The target is the small subunit of bacterial 3-isopropylmalate dehydratase, an enzyme of leucine biosynthesis.

Target sequence: MSAEKEPIEGRAWVFGDNIDTDQLAPVPSYMNKEPEEGCKMCLQAVDPDFAASVGKGDVFVAGNNLGIGSSREQAPQYLKMLGIRAVLAKSFARIFYRNTLNYGLPALVCAEAGRINPGDEVRVDPLAGTVENLTTGETLEAEPLPEHLLTMIADGGLLAHLEKKLTPGK

Starting nanobody (VHH): QVQLQESGGGLVQAGGSLRLSCAASGNVTVSGTTGWYRQAPGKEREFVAAIQGGGYTKYADSVKGRFTISRDNAKNTVYLQMNSLKPEDTAVYYCASNARRYWGQGTQVTVSS

Backbone model:
């Protein structure tokens, strides 16, 4: 599989305000479990269909304060493992925002995220800061990500990016 | 085999009310994301309302304040209470579960002026 950027286009999974790290990564999901098993519990208390039904390339959409609570690295890890390719929210908890980007998952502040409805098909351009709603025909603005972060994301996140820089001729 | 079944549609005068029901059966539940969509003749199917497992609700702007979505997990049923109905609400109303993976057959709502 090429490490080059794929188009970010998929079905929107829409949630409300204050989605927290206990909901994203419940304690049982990472206690004596590998992430491959634990990710199946992602958001189970909020939408029990999510982890089993989310498709590769789908887009996560939330309201204000996405990722509040503990600085639980499993929260963005699970979203990426389940196939989410971009995260949109009206606002993010600071540590969750940073962790999401570091895991190689674009996270964009989108003040108008509430206009996206469950199941809408959306196309996200993190460089341009645009969200095209292919279902409604609307285009929404999001805060674009700077090019250096997009390079890190394309490499697969912070660790993969650093490994690439430290491996001569690769 | 029917896994989502809508009921409660009918003919009503403008200003009236209807309550739609969406009953799930088999391996389909309404405990996750379940929603209502509608399609008027000659138009695209549009979002009306949704309820998630944690109780978060979302409404289309055109129905906010008039429609209320609710859920009864014991009956595996989601409801749409439609008040202050307008002729523009005339459509076939569909229930959808699992982020639109499962759809019912629809129930006709007709609002006369």
């Amino acid at each position: 599989m090429s490490a080059e950027k794929e188009p970010i286009e998929g079905r929107a999974w829409v949630f409300g305000d204050n989605i927290d790290t206990d909901q994203l990564a419940p304690v049982p999901s990472y206690m004596n479990k590998e992430p491959e098993e634990g990710c199946k519990m992602c958001l189970q208390a909020v939408d029990p269909d999510f982890a089993a039904s989310v498709g590769k390339g789908d887009v996560f959409v939330a309201g204000n304060n996405l990722g509040i609570g503990s600085s639980r690295e499993q929260a963005p890890q699970y979203l990426k493992m389940l196939g989410i390719r971009a995260v949109l929210a009206k606002s993010f908890a600071r540590i969750f925002y940073r962790n999401t980007l570091n895991y190689g998952l674009p996270a964009l502040v989108c003040a108008e995220a509430g206009r996206i409805n469950p199941g809408d098909e959306v196309r996200v351009d993190p460089l341009a800061g645009t969200v095209e709603n292919l279902t409604t025909g609307e285009t929404l603005e999001a805060e674009p990500l700077p090019e250096h972060l997009l390079t890190m994301i394309a490499d697969g996140g912070l660790l993969a990016h650093l490994e690439k820089k430290l491996t001569p001729g690769k | 085999q029917v896994q989502l079944q809508e009921s409660g549609g009918g003919l009503v005068q403008a200003g009236g009310s209807l309550r739609l029901s969406c009953a799930a059966s088999g391996n389909v539940t309404v405990s996750g994301t379940t929603g209502w969509y509608r399609q008027a003749p000659g138009k695209e199917r549009e979002f009306v309302a949704a309820i998630q497992g944690g109780g978060y609700t979302k409404y289309a702007d055109s129905v906010k304040g008039r429609f209320t979505i609710s859920r009864d997990n014991a009956k595996n049923t989601v409801y749409l209470q439609m008040n202050s109905l307008k002729p523009e609400d005339t459509a076939v109303y569909y229930c959808a579960s699992n982020a639109r993976r499962y759809w019912g057959q629809g129930t006709q709502v007709t609002v006369s002026s």

The site spans a strand and the loop after it (R11 to F15), an acidic stretch (V46 to D49, with S53 nearby), and the segment from G114 to D120. Both chains are numbered sequentially, without an antibody numbering scheme, and all mutations are in the binder. Every structure and effect here comes from comparing computed models of the complex, and none is measured. Each candidate is made from, and judged against, the best design so far, called the template.

The first candidate is Y56N+A99F. In CDR2, Y56 lies against target F15 and G16, while A99 in CDR3 touches target W13 and hydrogen-bonds to R11 through its backbone. The pair is predicted to impair binding, and the starting design stays the template. The model cannot place this candidate reliably, so there are no new contacts to read. Removing one aromatic ring or making room for another could each be the cause.

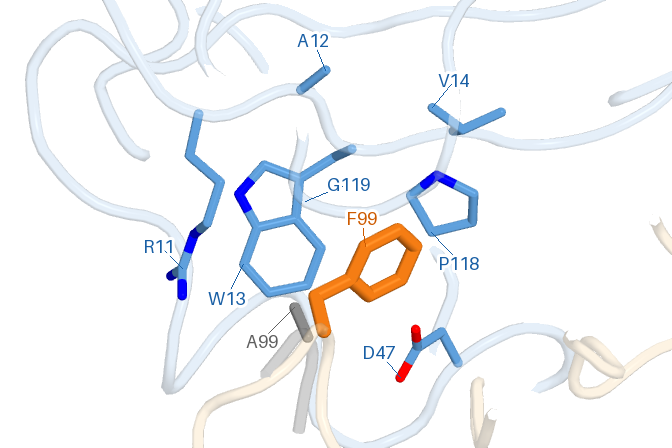
A99F beside target R11, W13 and P118, with the old side chain gray, the new one orange and target residues blue. Throughout, dashed lines are the polar contacts of just the one model drawn; the text goes by what most predictions agree on, which may be fewer bonds.

Next comes G32K+Q52N. G32 in CDR1 only grazes target D47, P48 and D49, and Q52 in CDR2 rests on target F15 and hydrogen-bonds to the V14 backbone. The predicted effect is positive, and this becomes the template. K32 forms a salt bridge with target D49, and the shorter N52 settles against D47. Binder T33 loses its hydrogen bonds to D47, and G53 its backbone bond to V46. A lysine plausibly suits this acidic stretch, though the two mutations share the credit.

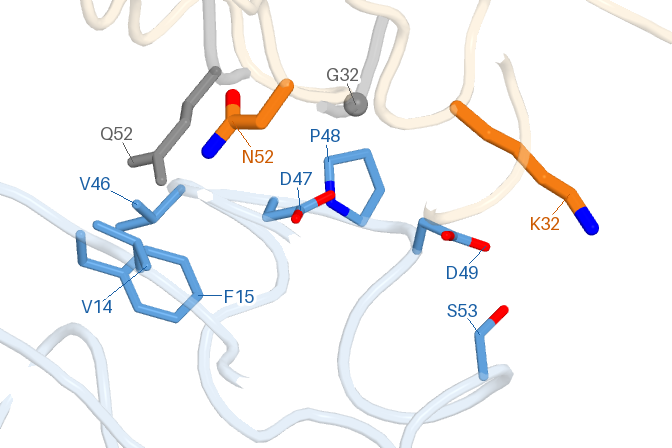
G32K and Q52N with target V14, F15, D47 and D49.

Y56T on its own replaces the ring lying on target F15 and G16. By the model, the candidate is less likely to bind, and it is dropped. T56 just brushes target V46, and the binder's K32 salt bridge to D49 disappears too. Threonine is probably too short to cover the surface that tyrosine reaches.

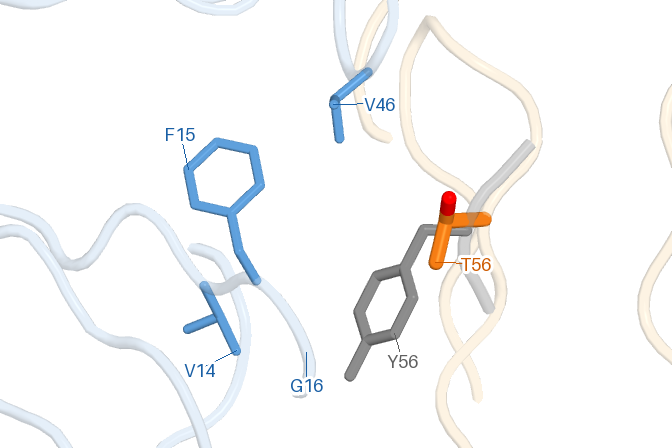
Y56T with target V14, F15, G16 and V46.

T29S+R100K changes CDR1 and CDR3. T29 has no consistent contact with the target, whereas R100 sits on target G119, hydrogen-bonds to its backbone and forms a salt bridge with D120. Predicted binding is essentially unchanged, so the template stays. S29 also makes no lasting contact, and K100 keeps only the salt bridge. Arginine's extra contacts with G119 seem to add little here.

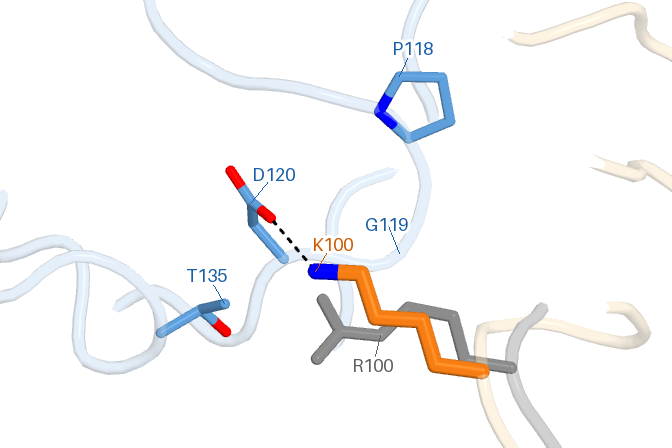
R100K with target P118, G119 and D120.

In G53S+R100N, the CDR2 glycine being replaced bonds to target D47 through its backbone, and R100 again holds G119 and D120. This pair is predicted to improve binding and is carried forward. Binder S53 hydrogen-bonds to target D47 and to the backbone of D49. N100 only skims P118 to D120, and the salt bridges from both binder positions 32 and 100 are gone. A small hydroxyl fitted into the acidic loop is the likelier source of the gain, although neither mutation is tested alone.

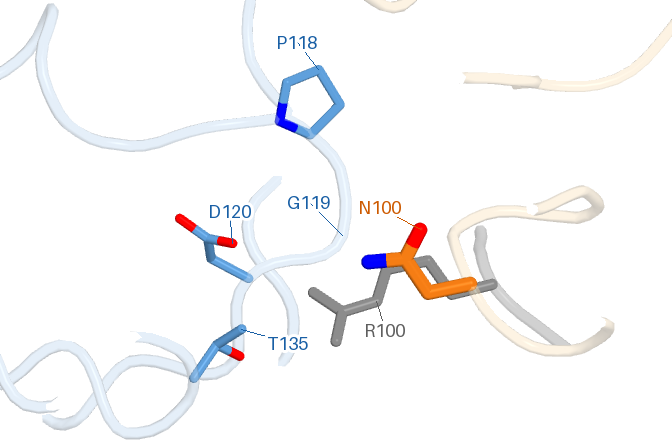
R100N with target P118, G119, D120 and T135.

N52S+Y56D alters two CDR2 residues, N52 against target D47 and Y56 against F15 and G16. The predicted effect is strongly negative, and the pair is discarded. No dependable binding mode emerges. Losing the ring fits the Y56T result, and an aspartate near an acidic patch may add repulsion, but the part played by S52 cannot be separated out.

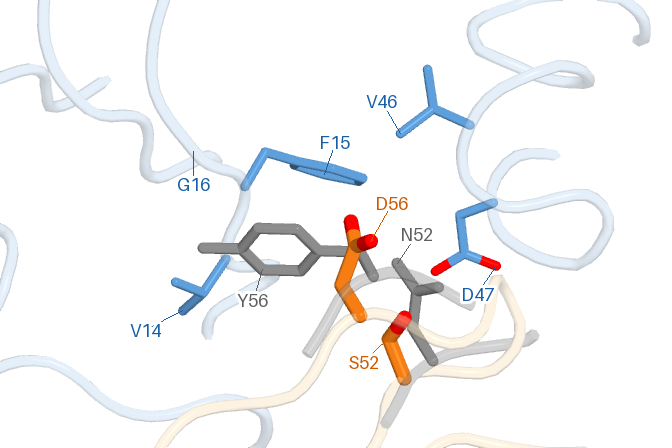
N52S and Y56D with target F15, G16, V46 and D47.

T33I mutates a CDR1 residue that now has only glancing contact with target D47 and P118. The model makes this candidate much less likely to bind, so T33 stays. The complex has no well-defined arrangement, and such light contacts do not explain so large a loss. Perhaps the space is too tight or too polar for isoleucine.

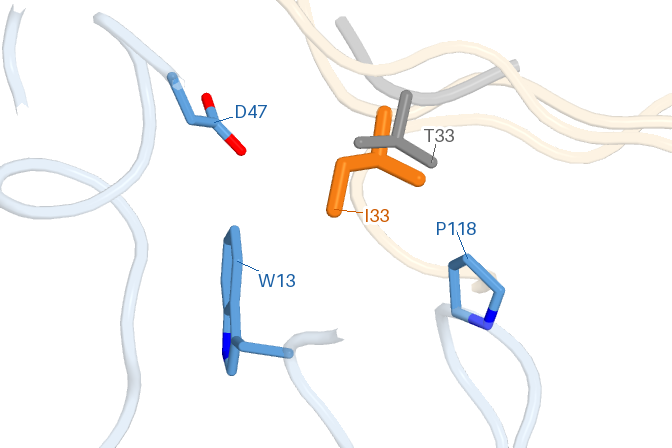
T33I with target W13, D47 and P118.

N52V+Y56N again replaces the asparagine on target D47 and the tyrosine on F15 and G16. It is predicted to impair binding severely and is not kept. The model settles on no position for the binder. Valine offers no polar group to the neighbouring aspartate, and asparagine cannot supply a ring's flat surface, so either may contribute.

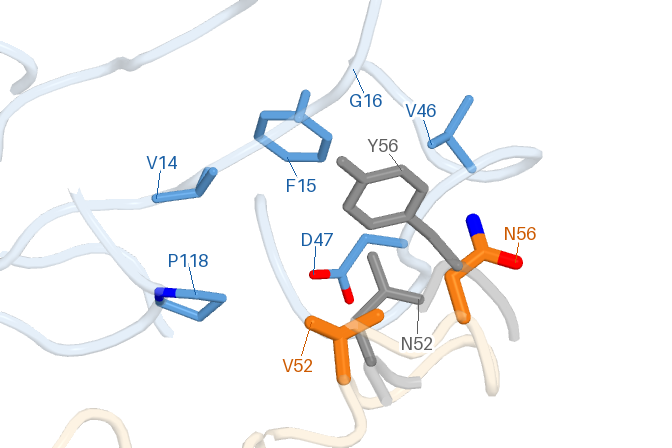
N52V and Y56N with target V14, F15, G16 and D47.

With S53K+N100L, the binder gives up the serine bonded to target D47 and the D49 backbone, along with the asparagine at the edge of P118 to D120. The predicted effect is large and negative, leaving the template as it is. The docking is too uncertain to show contacts. Lysine has the complementary charge for this loop but may be too long for the serine's place, and leucine cannot hydrogen-bond through its side chain.

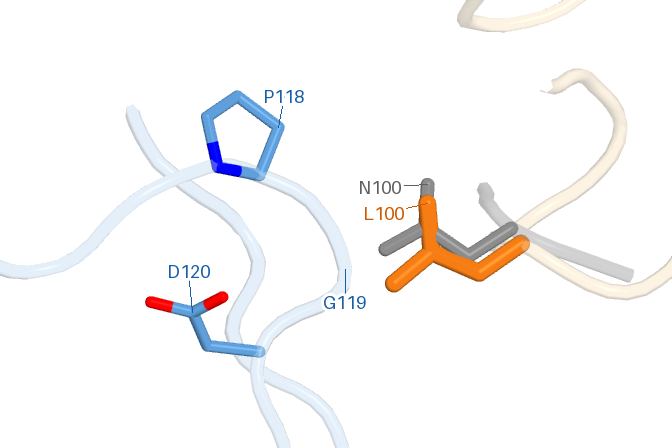
N100L, laid onto the template's pose, with target P118, G119 and D120.

G54V+A99S takes G54 in CDR2, which lightly touches target V46 to P48, and A99, which now rests on R11. The candidate is about as likely to bind as the template, by the model, and is not adopted. V54 meets target P48, and the S99 backbone bonds to R11. Binder Y37 gains contact with T135, and K58 a bond to the I116 backbone. However, N52 leaves D47, binder S53 loses its bond to D49, and K58 comes off V14. The gains and losses appear to cancel.

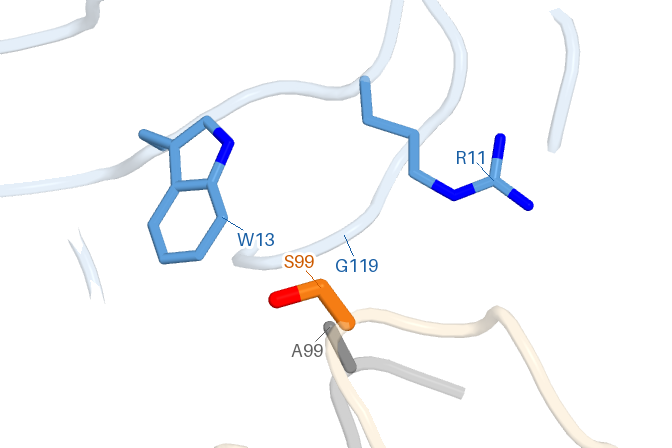
A99S with target R11, W13 and G119.

A99L changes only that alanine resting on target R11. It is predicted to improve binding greatly and becomes the template. L99 fits against target R11, W13, P118 and G119, bridging the strand and the opposite loop. The tryptophan, the proline and the aliphatic stem of the arginine offer a nonpolar surface, which leucine probably fills where alanine leaves a gap. As a single mutation, it earns the credit alone.

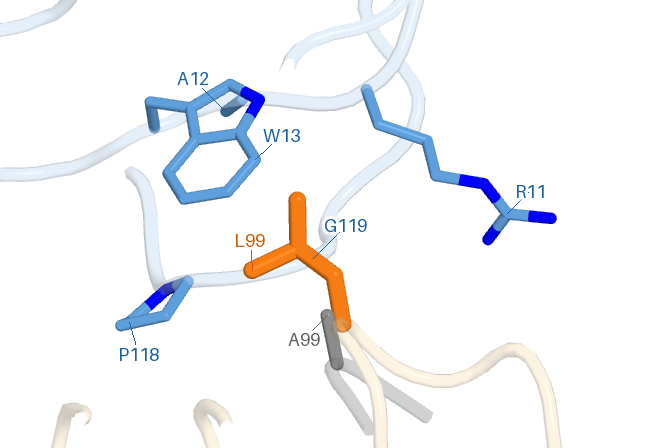
A99L with target R11, W13, P118 and G119.

K58Q+L99W replaces that leucine together with K58 in CDR2, which lies on target V14 and hydrogen-bonds to N117 and the G114 backbone. By the model, binding becomes far less likely, and both mutations are dropped. No trustworthy complex is produced. Tryptophan may overfill the leucine's niche, and glutamine is shorter than lysine and uncharged. Both candidates with an aromatic residue at 99 fare poorly, but each carries a second mutation.

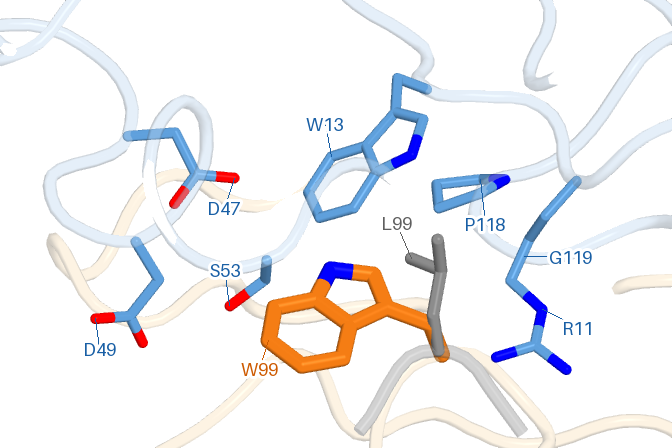
L99W with target R11, W13, P118 and G119.

K32L+S53P alters the side facing the acidic stretch, where K32 leans on target D49 and binder S53 bonds to D47 and the D49 backbone. The predicted effect is sharply negative, so the template is retained. The binder's placement is unresolved. Both new side chains are nonpolar beside the aspartates, and proline also removes a backbone NH and may distort CDR2.

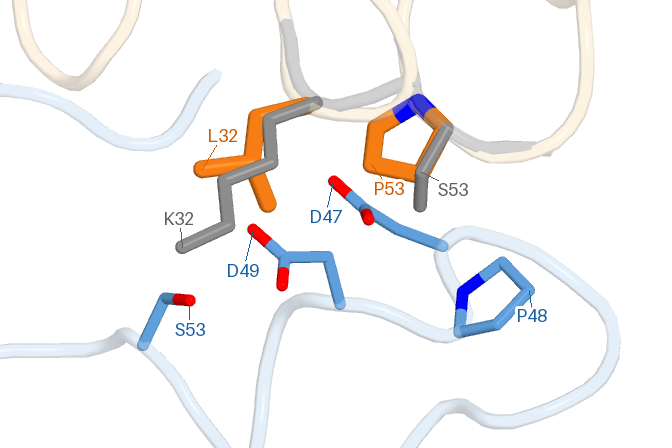
K32L and S53P, laid onto the template's pose, with target D47, P48 and D49.

K32G+S53G returns the same two residues, with their contacts to target D47 and D49, to the starting glycines. This is predicted to impair binding heavily and is not carried forward. Several early contacts return: binder G53 and G54 pair with the V46 backbone, T33 bonds to D47, and Y56 lies on F15. Meanwhile G32 hardly reaches the aspartates, N52 leaves D47, and N100 loses the contact and backbone hydrogen bond it has with G119 in the template. The side chains at 32 and 53, or one of them, seem to hold the binder in a more favorable register.

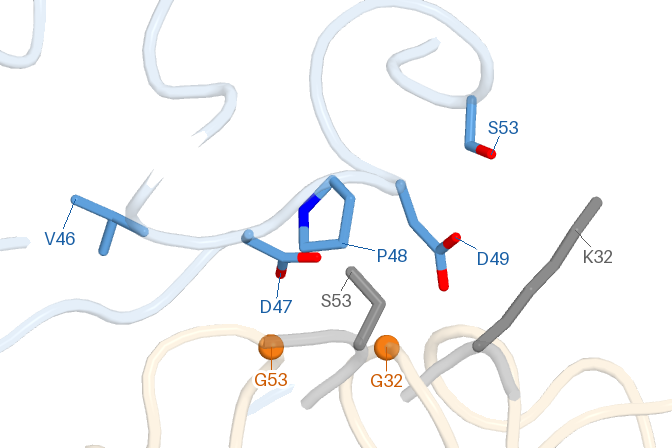
K32G and S53G with target V46, D47, P48 and D49.

N52Q lengthens the residue lying against target D47 by one methylene, restoring the starting glutamine. The candidate is far less likely to bind, by the model, and N52 stays. Q52 reaches back to the target V14 backbone for a hydrogen bond instead of sitting on D47. The amide is the same, so length probably decides the matter. This also suggests that Q52N contributed to the earlier gain from G32K+Q52N.

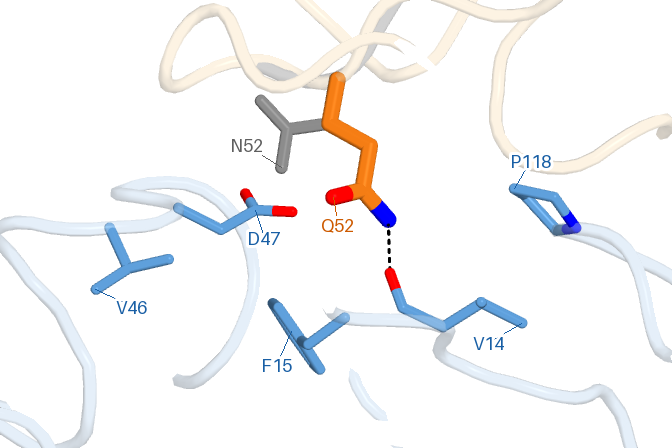
N52Q with target V14, F15, V46 and D47.

K58R keeps the charge of the lysine that lies on target V14 and bonds to N117 and the G114 backbone. The predicted effect is negative, and lysine is kept. R58 preserves those contacts and adds P118 and a bond to the I116 backbone. The contacts do not explain the loss, though the bulkier guanidinium may fit less comfortably.

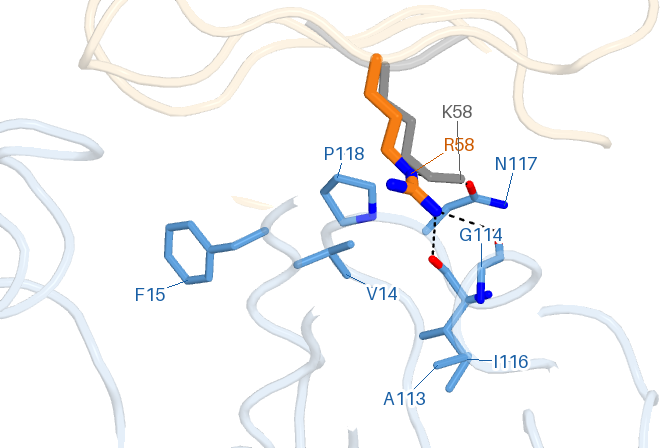
K58R with target V14, G114, I116, N117 and P118.

The best design is the A99L template, which carries G32K+Q52N+G53S+A99L+R100N. It is predicted to bind far better than the start, and its interface is modelled with confidence.

Final design: QVQLQESGGGLVQAGGSLRLSCAASGNVTVSKTTGWYRQAPGKEREFVAAINSGGYTKYADSVKGRFTISRDNAKNTVYLQMNSLKPEDTAVYYCASNLNRYWGQGTQVTVSS

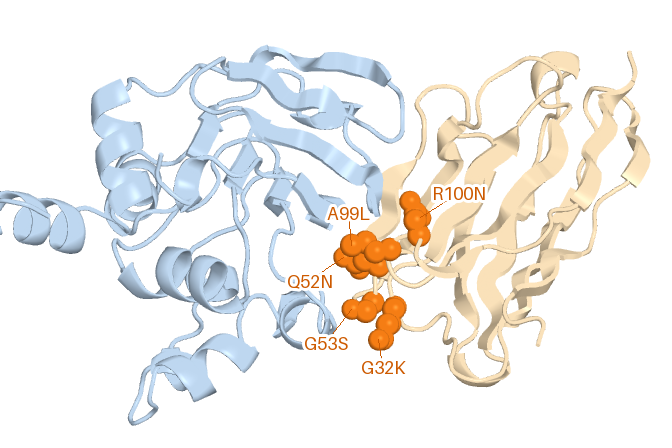
The final complex, with the target pale blue, the binder pale orange and the side chains that differ from the start as orange spheres.

Against this target, the predictions favor a medium-sized aliphatic residue, leucine, at binder position 99, among target R11, W13, P118 and G119. Facing target D47 and D49, they favor short polar residues at 52 and 53, asparagine and serine, together with a lysine at 32 that needs no lasting salt bridge. Position 56 does best as tyrosine, which ends up against target V46, and position 58 as lysine, reaching V14, G114 and N117. Binder F47 and A50 cover target P118, Y37 bonds to its backbone, and N100 bonds to that of G119. Binder R101 touches target R11 despite their like charges, and is untested.

The single mutations argue against isoleucine at 33, glutamine at 52, threonine at 56 and arginine at 58. With less certainty, the paired ones argue against aromatic bulk at 99, other small residues at 56, and glycine or nonpolar residues at 32 and 53. Overall, the predictions favor side chains of the right length and polarity over ones that simply add contacts.